# Designing a minibinder for a Chitinophagaceae START-like protein

How can a small helical protein grip a surface where charged groups lie among aromatic and aliphatic side chains? Covering nonpolar atoms is usually favorable, but charges stripped of water need new partners. This site, on a START-like domain-containing protein from Chitinophagaceae, poses that problem for an 80-residue minibinder.

Target sequence: MSKKVQYELEYPVRCSPSILFEFLSTPAGLQEWFADKVDYRDNVFSFSWNGSVEEAEVLEQEEDEFIRLHWKHAPKEEFFEFRITISEVTNETILVVRDFAEKKEIADQSQLWDYQVKDLFHRIGN

Starting binder: SYEEILDELAALFRDGNATADELEDAMKIAKRISEIYKALIKNSGDEDDLKYYYYLLRKATLLYRLLYMKYKHVKAEEEQ

A model of the two together, with the target as the first chain:
Amino acid sequence: MSKKVQYELEYPVRCSPSILFEFLSTPAGLQEWFADKVDYRDNVFSFSWNGSVEEAEVLEQEEDEFIRLHWKHAPKEEFFEFRITISEVTNETILVVRDFAEKKEIADQSQLWDYQVKDLFHRIGN
Amino acid sequence: SYEEILDELAALFRDGNATADELEDAMKIAKRISEIYKALIKNSGDEDDLKYYYYLLRKATLLYRLLYMKYKHVKAEEEQ
């Protein structure tokens, strides 16, 4: 078994679930925050950063609820996921990011998520 | 070893004085390492080797993206 563990991050977001889902699940939406260029073909996203391409396959999605993806160069059981929930306490929309990483890499991976989600917030006016 | 090289790149990422040129060179190294391990994963059948290859591939791709973010920041400061 891999040494990797599942972890999650939560980000309050000031927009409707349907608007947020467009940013999480479409090539145009993801290109606003997640990667420099985003293409989609045959159930596979191609994300590029500085011309370097990484591919992820869509495993499952439900409109306005979640999209779950698998990096094609990762073990089959691993995924990352964008999920939309509503806080029971504040009634705010919450972006939940679930991911896999080795325990000692979670801090660095979380830093990358924080940077990317910061760009998302700027695009949606959060 | 490639793992030691990746550790040196992580140290450069955390160095407050890294130059854009140093960061760009580090990105190239991280990218090359990621390509090597993608190829090794594609051609390997040994489960223990695959675990190690996936580990190094993840480490290389994470560092590449972190270095890229820092590179963009440093480059923007230079062009002010």

All structures here are predictions, and the binding outcomes are computed from them rather than measured. Each candidate is made from, and compared with, the template, meaning the best design so far. Substitutions always belong to the binder.

## Candidate 1: Y54L/R58Y/R65L

With these helix 3 substitutions, would the complex be more or less stable?

Result: About equally stable, by prediction. Leu54 gives up most of tyrosine's contact with the target's His73 loop, and Leu65 keeps packing but cannot hydrogen-bond to target Gln116. Tyr58 loses a salt bridge to target Glu78 but bonds to Gln109, perhaps compensating.

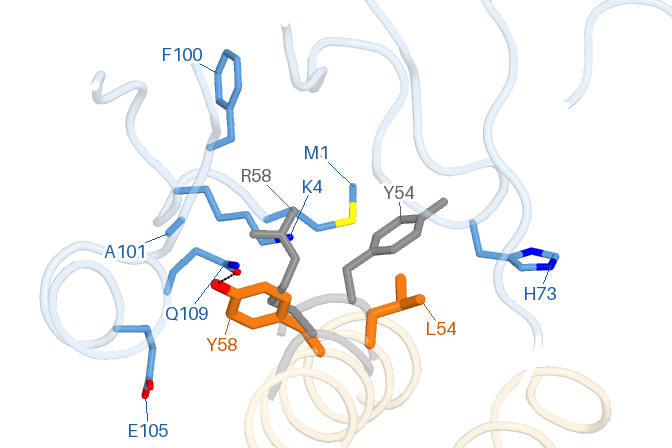
R58Y and Y54L near target Lys4, His73 and Gln109, with old side chains gray, new ones orange and target residues blue. Each close-up shows one of several predicted models, with close polar atoms joined by dashes; the text counts only contacts that most of the models share.

## Candidate 2: K38V/Y55H

Does this pair sacrifice binding strength?

Result: Yes, a great deal of predicted strength is lost. Val38, in helix 2, cannot keep lysine's salt bridge to target Glu54, while His55 leaves target Glu102 and Lys104 for Met1. Either loss could be responsible.

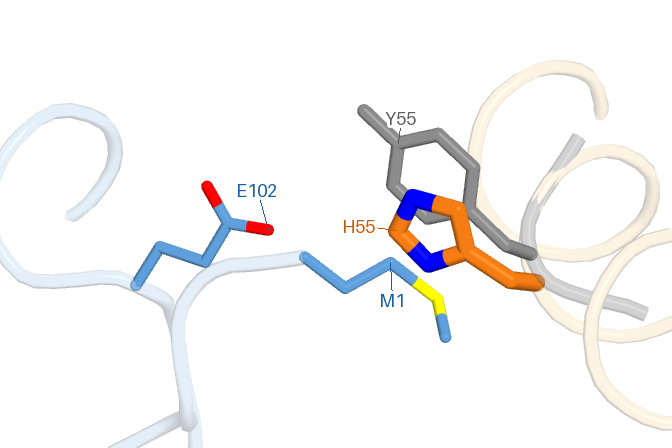
Y55H near target Met1 and Glu102, with the old binder overlaid on the new pose.

## Candidate 3: R32K/Y54D

Does R32K/Y54D do anything to binding at all?

Result: Yes, it weakens predicted binding. Binder position 32 has no lasting contact either way, so suspicion falls on Asp54, which is short, charged and loses tyrosine's packing against target His73, Ala74 and Pro75.

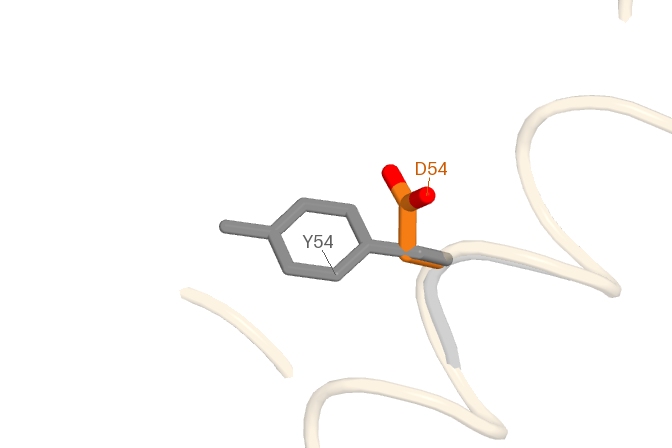
Y54D, with the old binder overlaid on the new pose and no target residue near enough to draw.

## Candidate 4: F13Y/R65K/Y68F

In which direction do these substitutions shift affinity?

Result: Sharply downward, by prediction. In the template, Phe13 touches target Gln111, while Arg65 and Tyr68 lie against target Trp49 and hydrogen-bond to Gln116 and Asp36, respectively. The candidate cannot be placed reliably on the target, so its contacts offer no explanation.

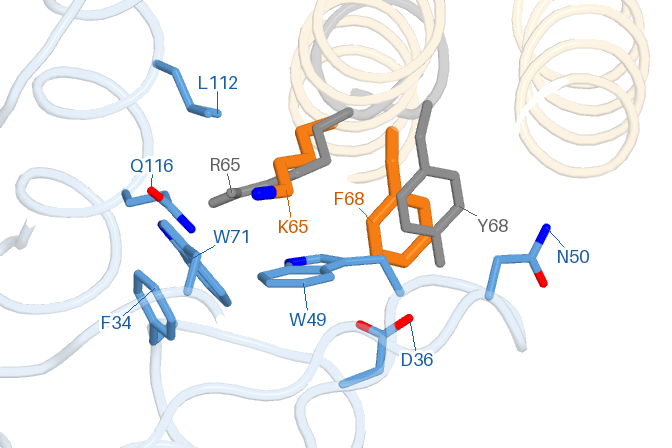
R65K and Y68F near target Asp36, Trp49 and Gln116.

## Candidate 5: R14N/I41H/Y64L

Is this variant worth synthesizing for tighter binding?

Result: No, it is predicted to bind far worse. Asn14 forfeits helix 1's salt bridge to target Asp108, and Leu64 lacks the hydrogen bond tyrosine makes to the target's Trp49 backbone. His41 loses only a glancing contact and probably matters less.

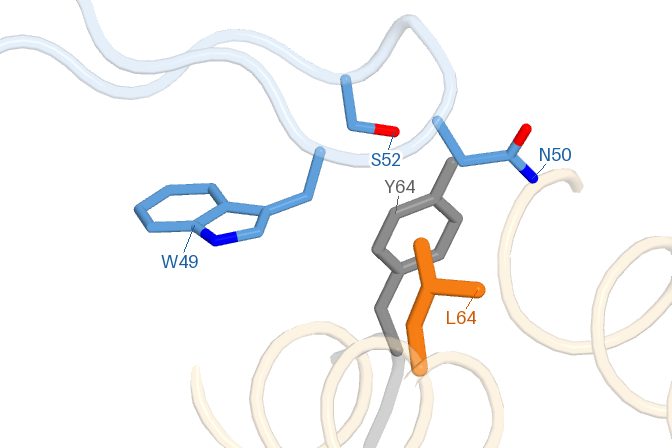
Y64L near target Trp49, Asn50 and Ser52.

## Candidate 6: L62F/Y64F/M69E

If these went into the binder, would the complex gain or lose stability?

Result: Modelled stability stays about level. Phe62 still meets target Gln109 and Leu112, and Phe64 trades a hydrogen bond for broader packing around target Trp49. Glu69 also packs more widely, but approaches target Asp119, a like charge. Gains and costs may cancel.

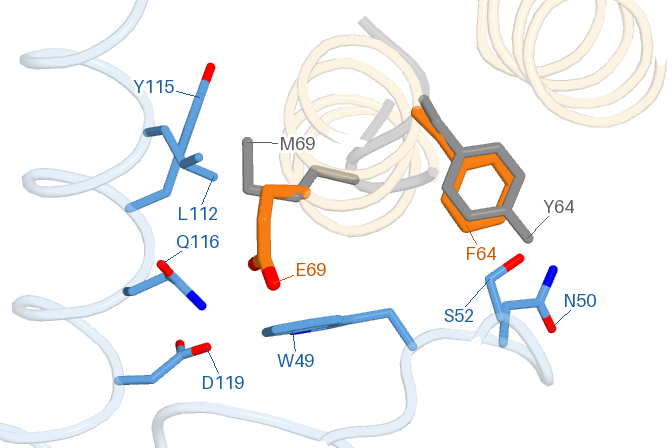
M69E and Y64F near target Trp49, Ser52, Tyr115 and Asp119.

## Candidate 7: K31Q/Y55E

Does K31Q/Y55E cost binding strength?

Result: Yes, the computed cost is large. Gln31 only grazes target Ser52, where lysine rests in the template. Glu55 pairs with target Lys4 but gives up aromatic packing and brings negative charge beside target Glu102, plausibly a poor exchange.

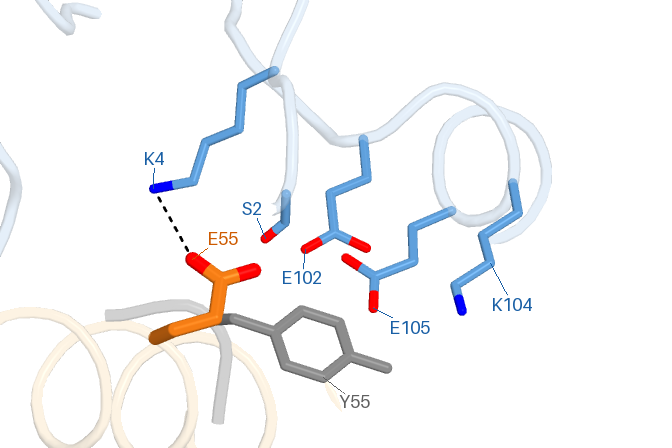
Y55E near target Lys4, Glu102 and Lys104.

## Candidate 8: Y54L/K59H/M69E

Do these substitutions affect binding at all?

Result: Yes, they are expected to weaken it. His59 gains a hydrogen bond to target Glu105, but Leu54 hardly reaches target His73 and Glu69 sits near target Asp119. Y54L and M69E each appear in a neutral candidate above, so the combination may be what matters.

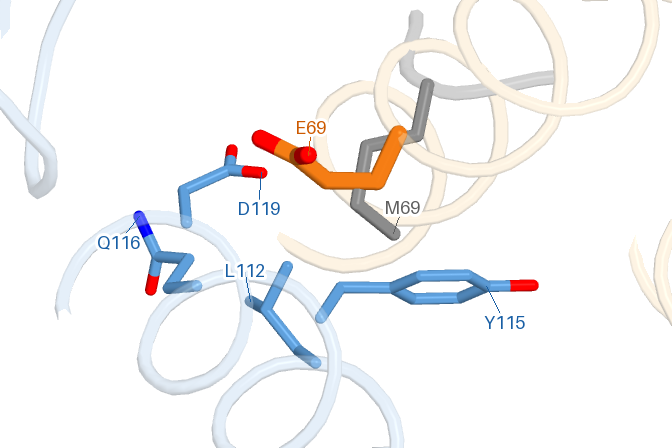
M69E near target Tyr115 and Asp119.

## Candidate 9: E35Q/Y54K/H73R

Which way does affinity move with this trio?

Result: Upward; predicted affinity rises, and this becomes the template. Arg73 reaches target Tyr115, whereas the binder's original histidine has no regular partner. Lys54 keeps contact with target His73, though not Ala74 or Pro75, and position 35 stays off the interface. Arginine's reach may help, but its contribution is not isolated.

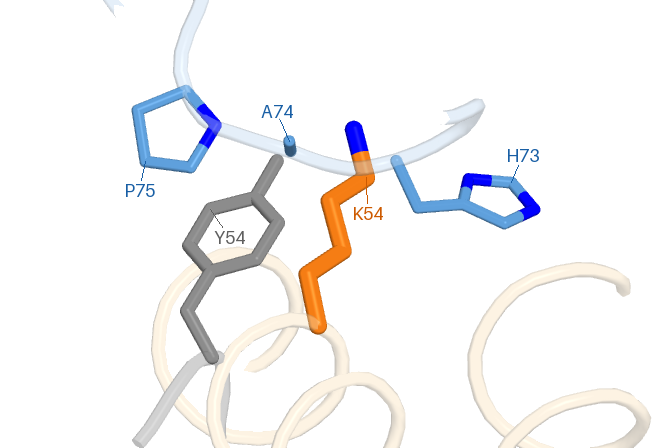
Y54K near target His73, Ala74 and Pro75.

## Candidate 10: T61S/L63K

Is T61S/L63K worth making if the goal is tighter binding?

Result: Yes, it is predicted to bind better, and it becomes the template. Ser61 hydrogen-bonds to target Glu54, which threonine merely touches. Lys63 replaces an unengaged leucine and forms a salt bridge with target Glu105, while binder Asp7 gains one with target Lys104. Better pairing of polar groups probably explains the gain.

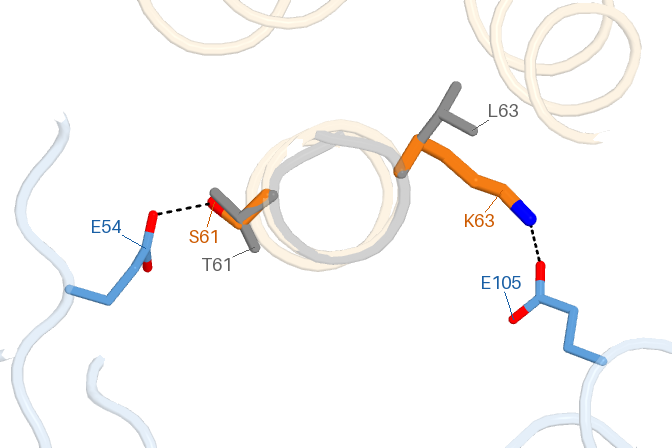
T61S and L63K near target Glu54 and Glu105.

## Candidate 11: F13R/L66V

Would F13R/L66V make the complex more or less stable?

Result: Less stable, as modelled. Arg13 gains a salt bridge to target Asp108 but loses phenylalanine's contact with Tyr115. The shorter Val66 leaves target Asp108 and only brushes Leu112. The new polar contacts apparently fail to repay the lost packing.

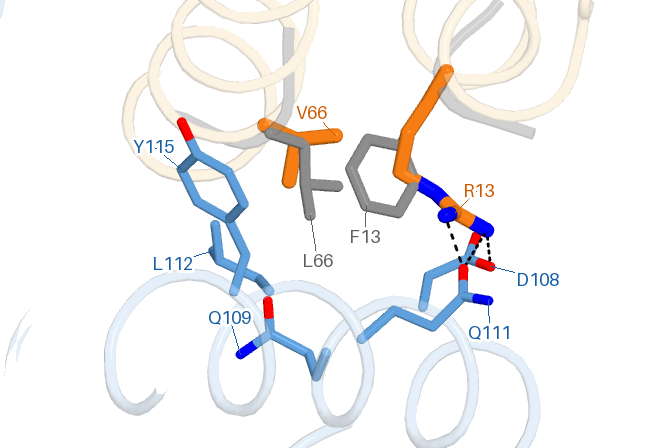
F13R and L66V near target Asp108, Gln111, Leu112 and Tyr115.

## Candidate 12: I5T/K51E/L62F

Is binding strength sacrificed here?

Result: No, predicted strength is preserved, and the template stays. Phe62 extends leucine's contact with target Gln109 to Glu105, Asp108 and Leu112, but binder Arg65 loses target Leu112 and Gln116, suggesting an even trade. Position 5 remains unengaged, and position 51 still touches target Met1.

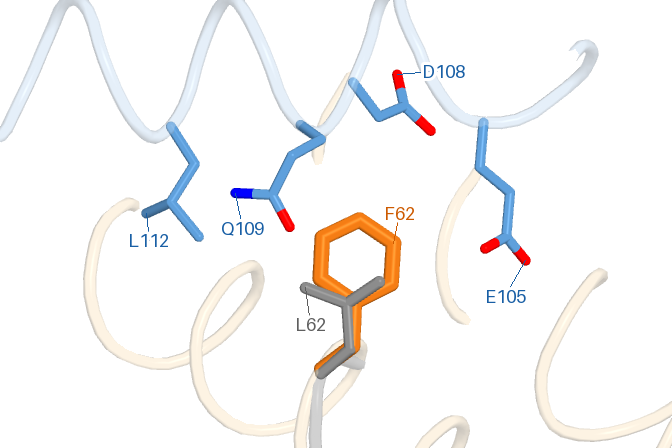
L62F near target Glu105, Asp108, Gln109 and Leu112.

## Candidate 13: Y55K/Y64W/M69Q

Does this set make any difference to binding?

Result: Yes, computed binding is much weaker. Lys55 pairs with target Glu102 but abandons tyrosine's packing there and on Met1. Trp64 spreads further yet loses the hydrogen bond to target Asn50. Gln69 keeps methionine's partners, making the two tyrosine replacements the likelier causes.

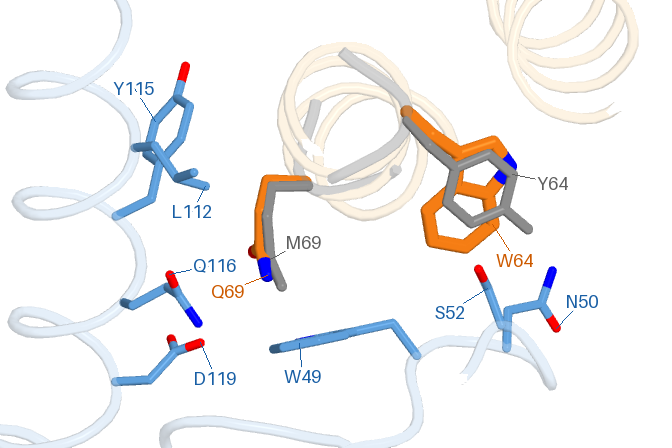
M69Q and Y64W near target Trp49, Asn50, Leu112 and Tyr115.

## Candidate 14: K54R/K63L

In which direction does K54R/K63L push affinity?

Result: Downward; expected affinity drops steeply. Arg54 touches target His73 just as lysine does. Leu63, however, removes the salt bridge to target Glu105, and binder Asp7 loses its bridge to target Lys104. This suggests that Lys63 matters, without isolating it.

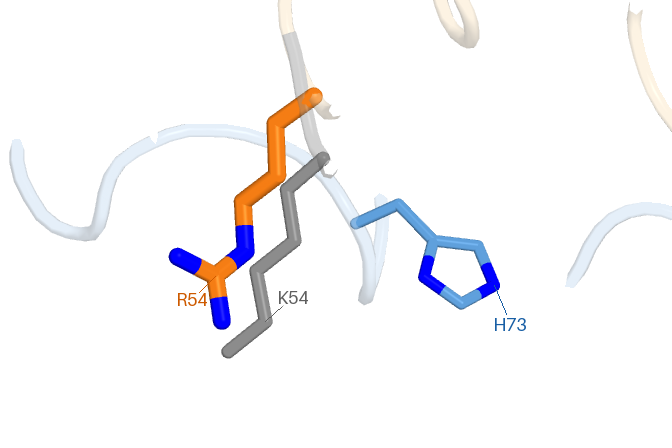
K54R beside target His73.

## Candidate 15: K54Y/Y64W

Does this variant merit synthesis as a tighter binder?

Result: No, its predicted binding is worse. Tyr54 keeps lysine's contact with target His73, but binder Leu57 loses that partner and Arg58 loses its bridge to target Glu54. Trp64 again exchanges a hydrogen bond to target Asn50 for packing. Either bulky ring might disturb the fit.

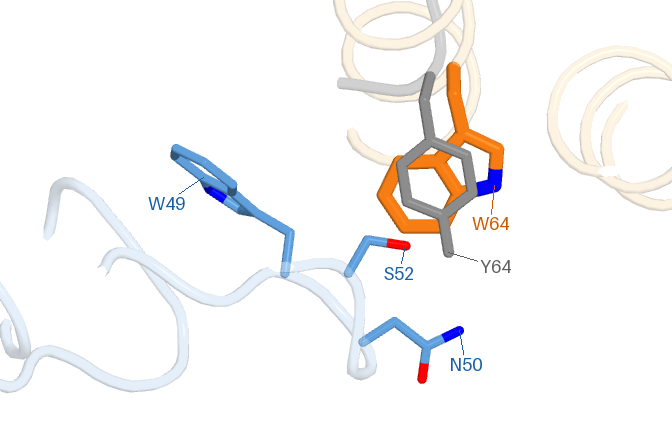
Y64W near target Trp49, Asn50 and Ser52.

## Candidate 16: R14T/K54N/R73G

With these in the binder, would the complex be more or less stable?

Result: Far less stable, by prediction. Asn54 adds a hydrogen bond to the target's His73 backbone, but Thr14 and Gly73 drop out of the interface. Losing the arginines' salt bridges to target Asp108 and Asp119, along with their packing, probably dominates. Glycine may also loosen helix 3.

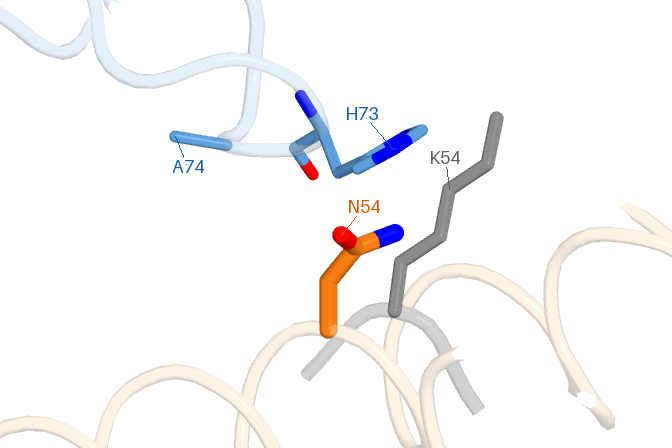
K54N near target His73 and Ala74.

## Candidate 17: R58Y/Y64E

Does R58Y/Y64E give up binding strength?

Result: Yes, modelled strength falls. Tyr58 rests on target Lys4, surrendering arginine's bridge to Glu54 and packing on Trp71, His73 and Ala74. Glu64 hydrogen-bonds to target Ser52 instead of Asn50. Since R58Y appears in neutral candidate 1, the missing ring at 64 or the changed template may be responsible.

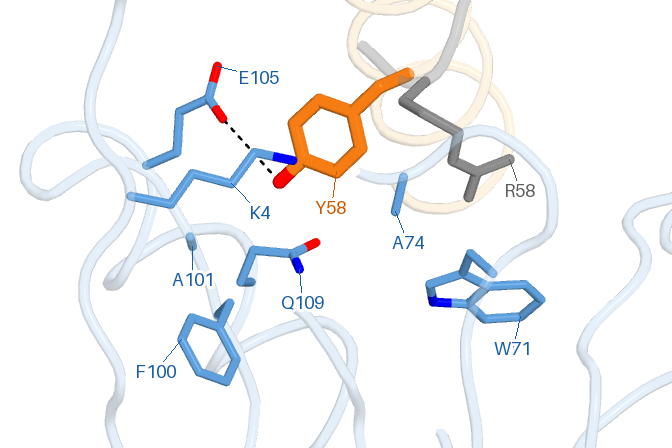
R58Y near target Lys4, Trp71 and Ala74.

## Candidate 18: D15S/L62F

Does D15S/L62F change binding at all?

Result: Not really; the prediction is neutral, and the template stays. Loop position 15 is off the interface before and after. Phe62 again widens its packing while binder Arg65 loses target Leu112 and Gln116, consistent with neighbors competing for one patch.

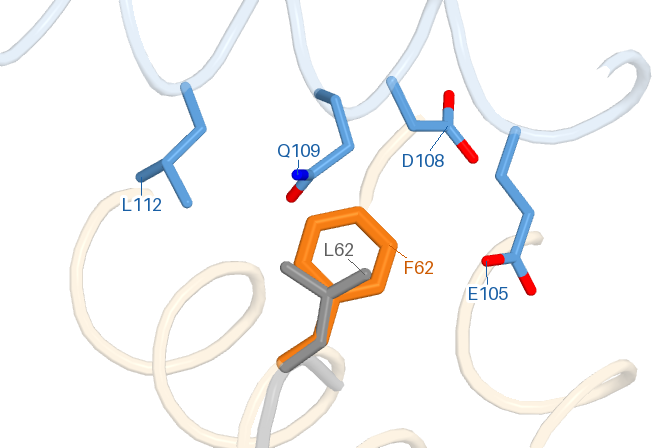
L62F near target Glu105, Asp108, Gln109 and Leu112.

## Candidate 19: Y64W/R65F

Which way does Y64W/R65F shift affinity?

Result: Far downward, as computed. Both new rings lie against target Trp49, but the hydrogen bonds to target Asn50 and Gln116 disappear. The binder also shifts position and loses helix 1 contacts, suggesting that the added rings fit poorly together.

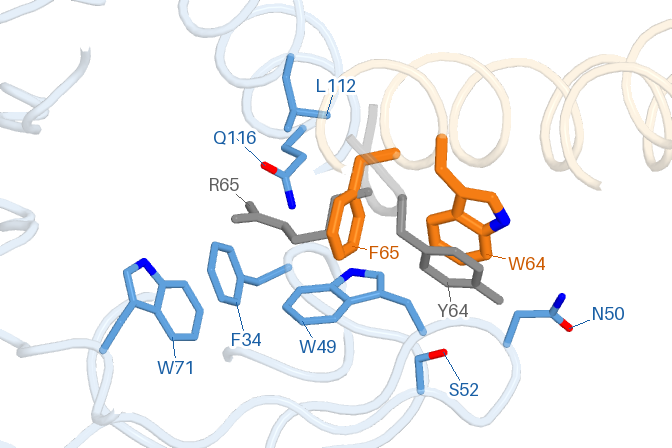
R65F and Y64W near target Trp49, Asn50, Leu112 and Gln116.

## The final design

Candidate 10 is the best overall. It carries E35Q/Y54K/T61S/L63K/H73R and is predicted to bind far better than the starting binder.

Final sequence: SYEEILDELAALFRDGNATADELEDAMKIAKRISQIYKALIKNSGDEDDLKYYKYLLRKASLKYRLLYMKYKRVKAEEEQ

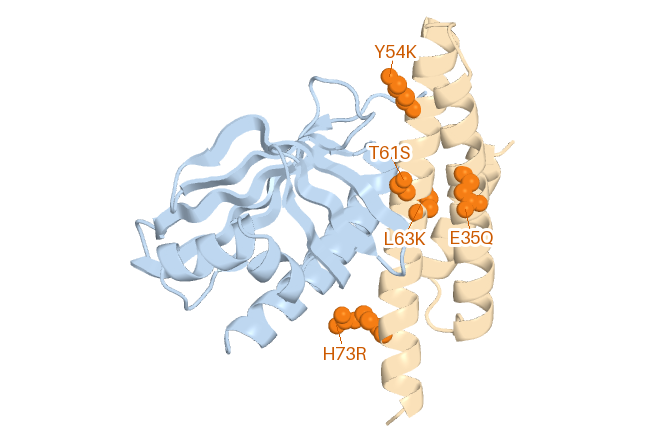
The final complex, with the target pale blue, the binder pale orange and side chains that differ from the start as orange spheres.

## What this target wants

The predictions favor an interface carried by helix 3, supported by Phe13 and Arg14 on helix 1. Long basic side chains meet the target's acids: binder Arg14 pairs with Asp108, Arg58 with Glu54, Lys63 with Glu105, and Arg73 with Asp119. A small hydroxyl-bearing residue at binder position 61 adds a hydrogen bond.

Between these charges, the favored binder keeps nonpolar packing at Phe13 and Leu66, and tyrosines that both pack and hydrogen-bond at 55, 64 and 68. Phenylalanine appears tolerable at 62 and 64, and lysine suits 54.

The predictions discourage removing the basic residues at binder positions 14, 63 and 73, replacing Tyr55, shortening Leu66, or placing aspartate at 54 or tryptophan, leucine or glutamate at 64. Because every candidate combines substitutions, each single-position preference remains an inference.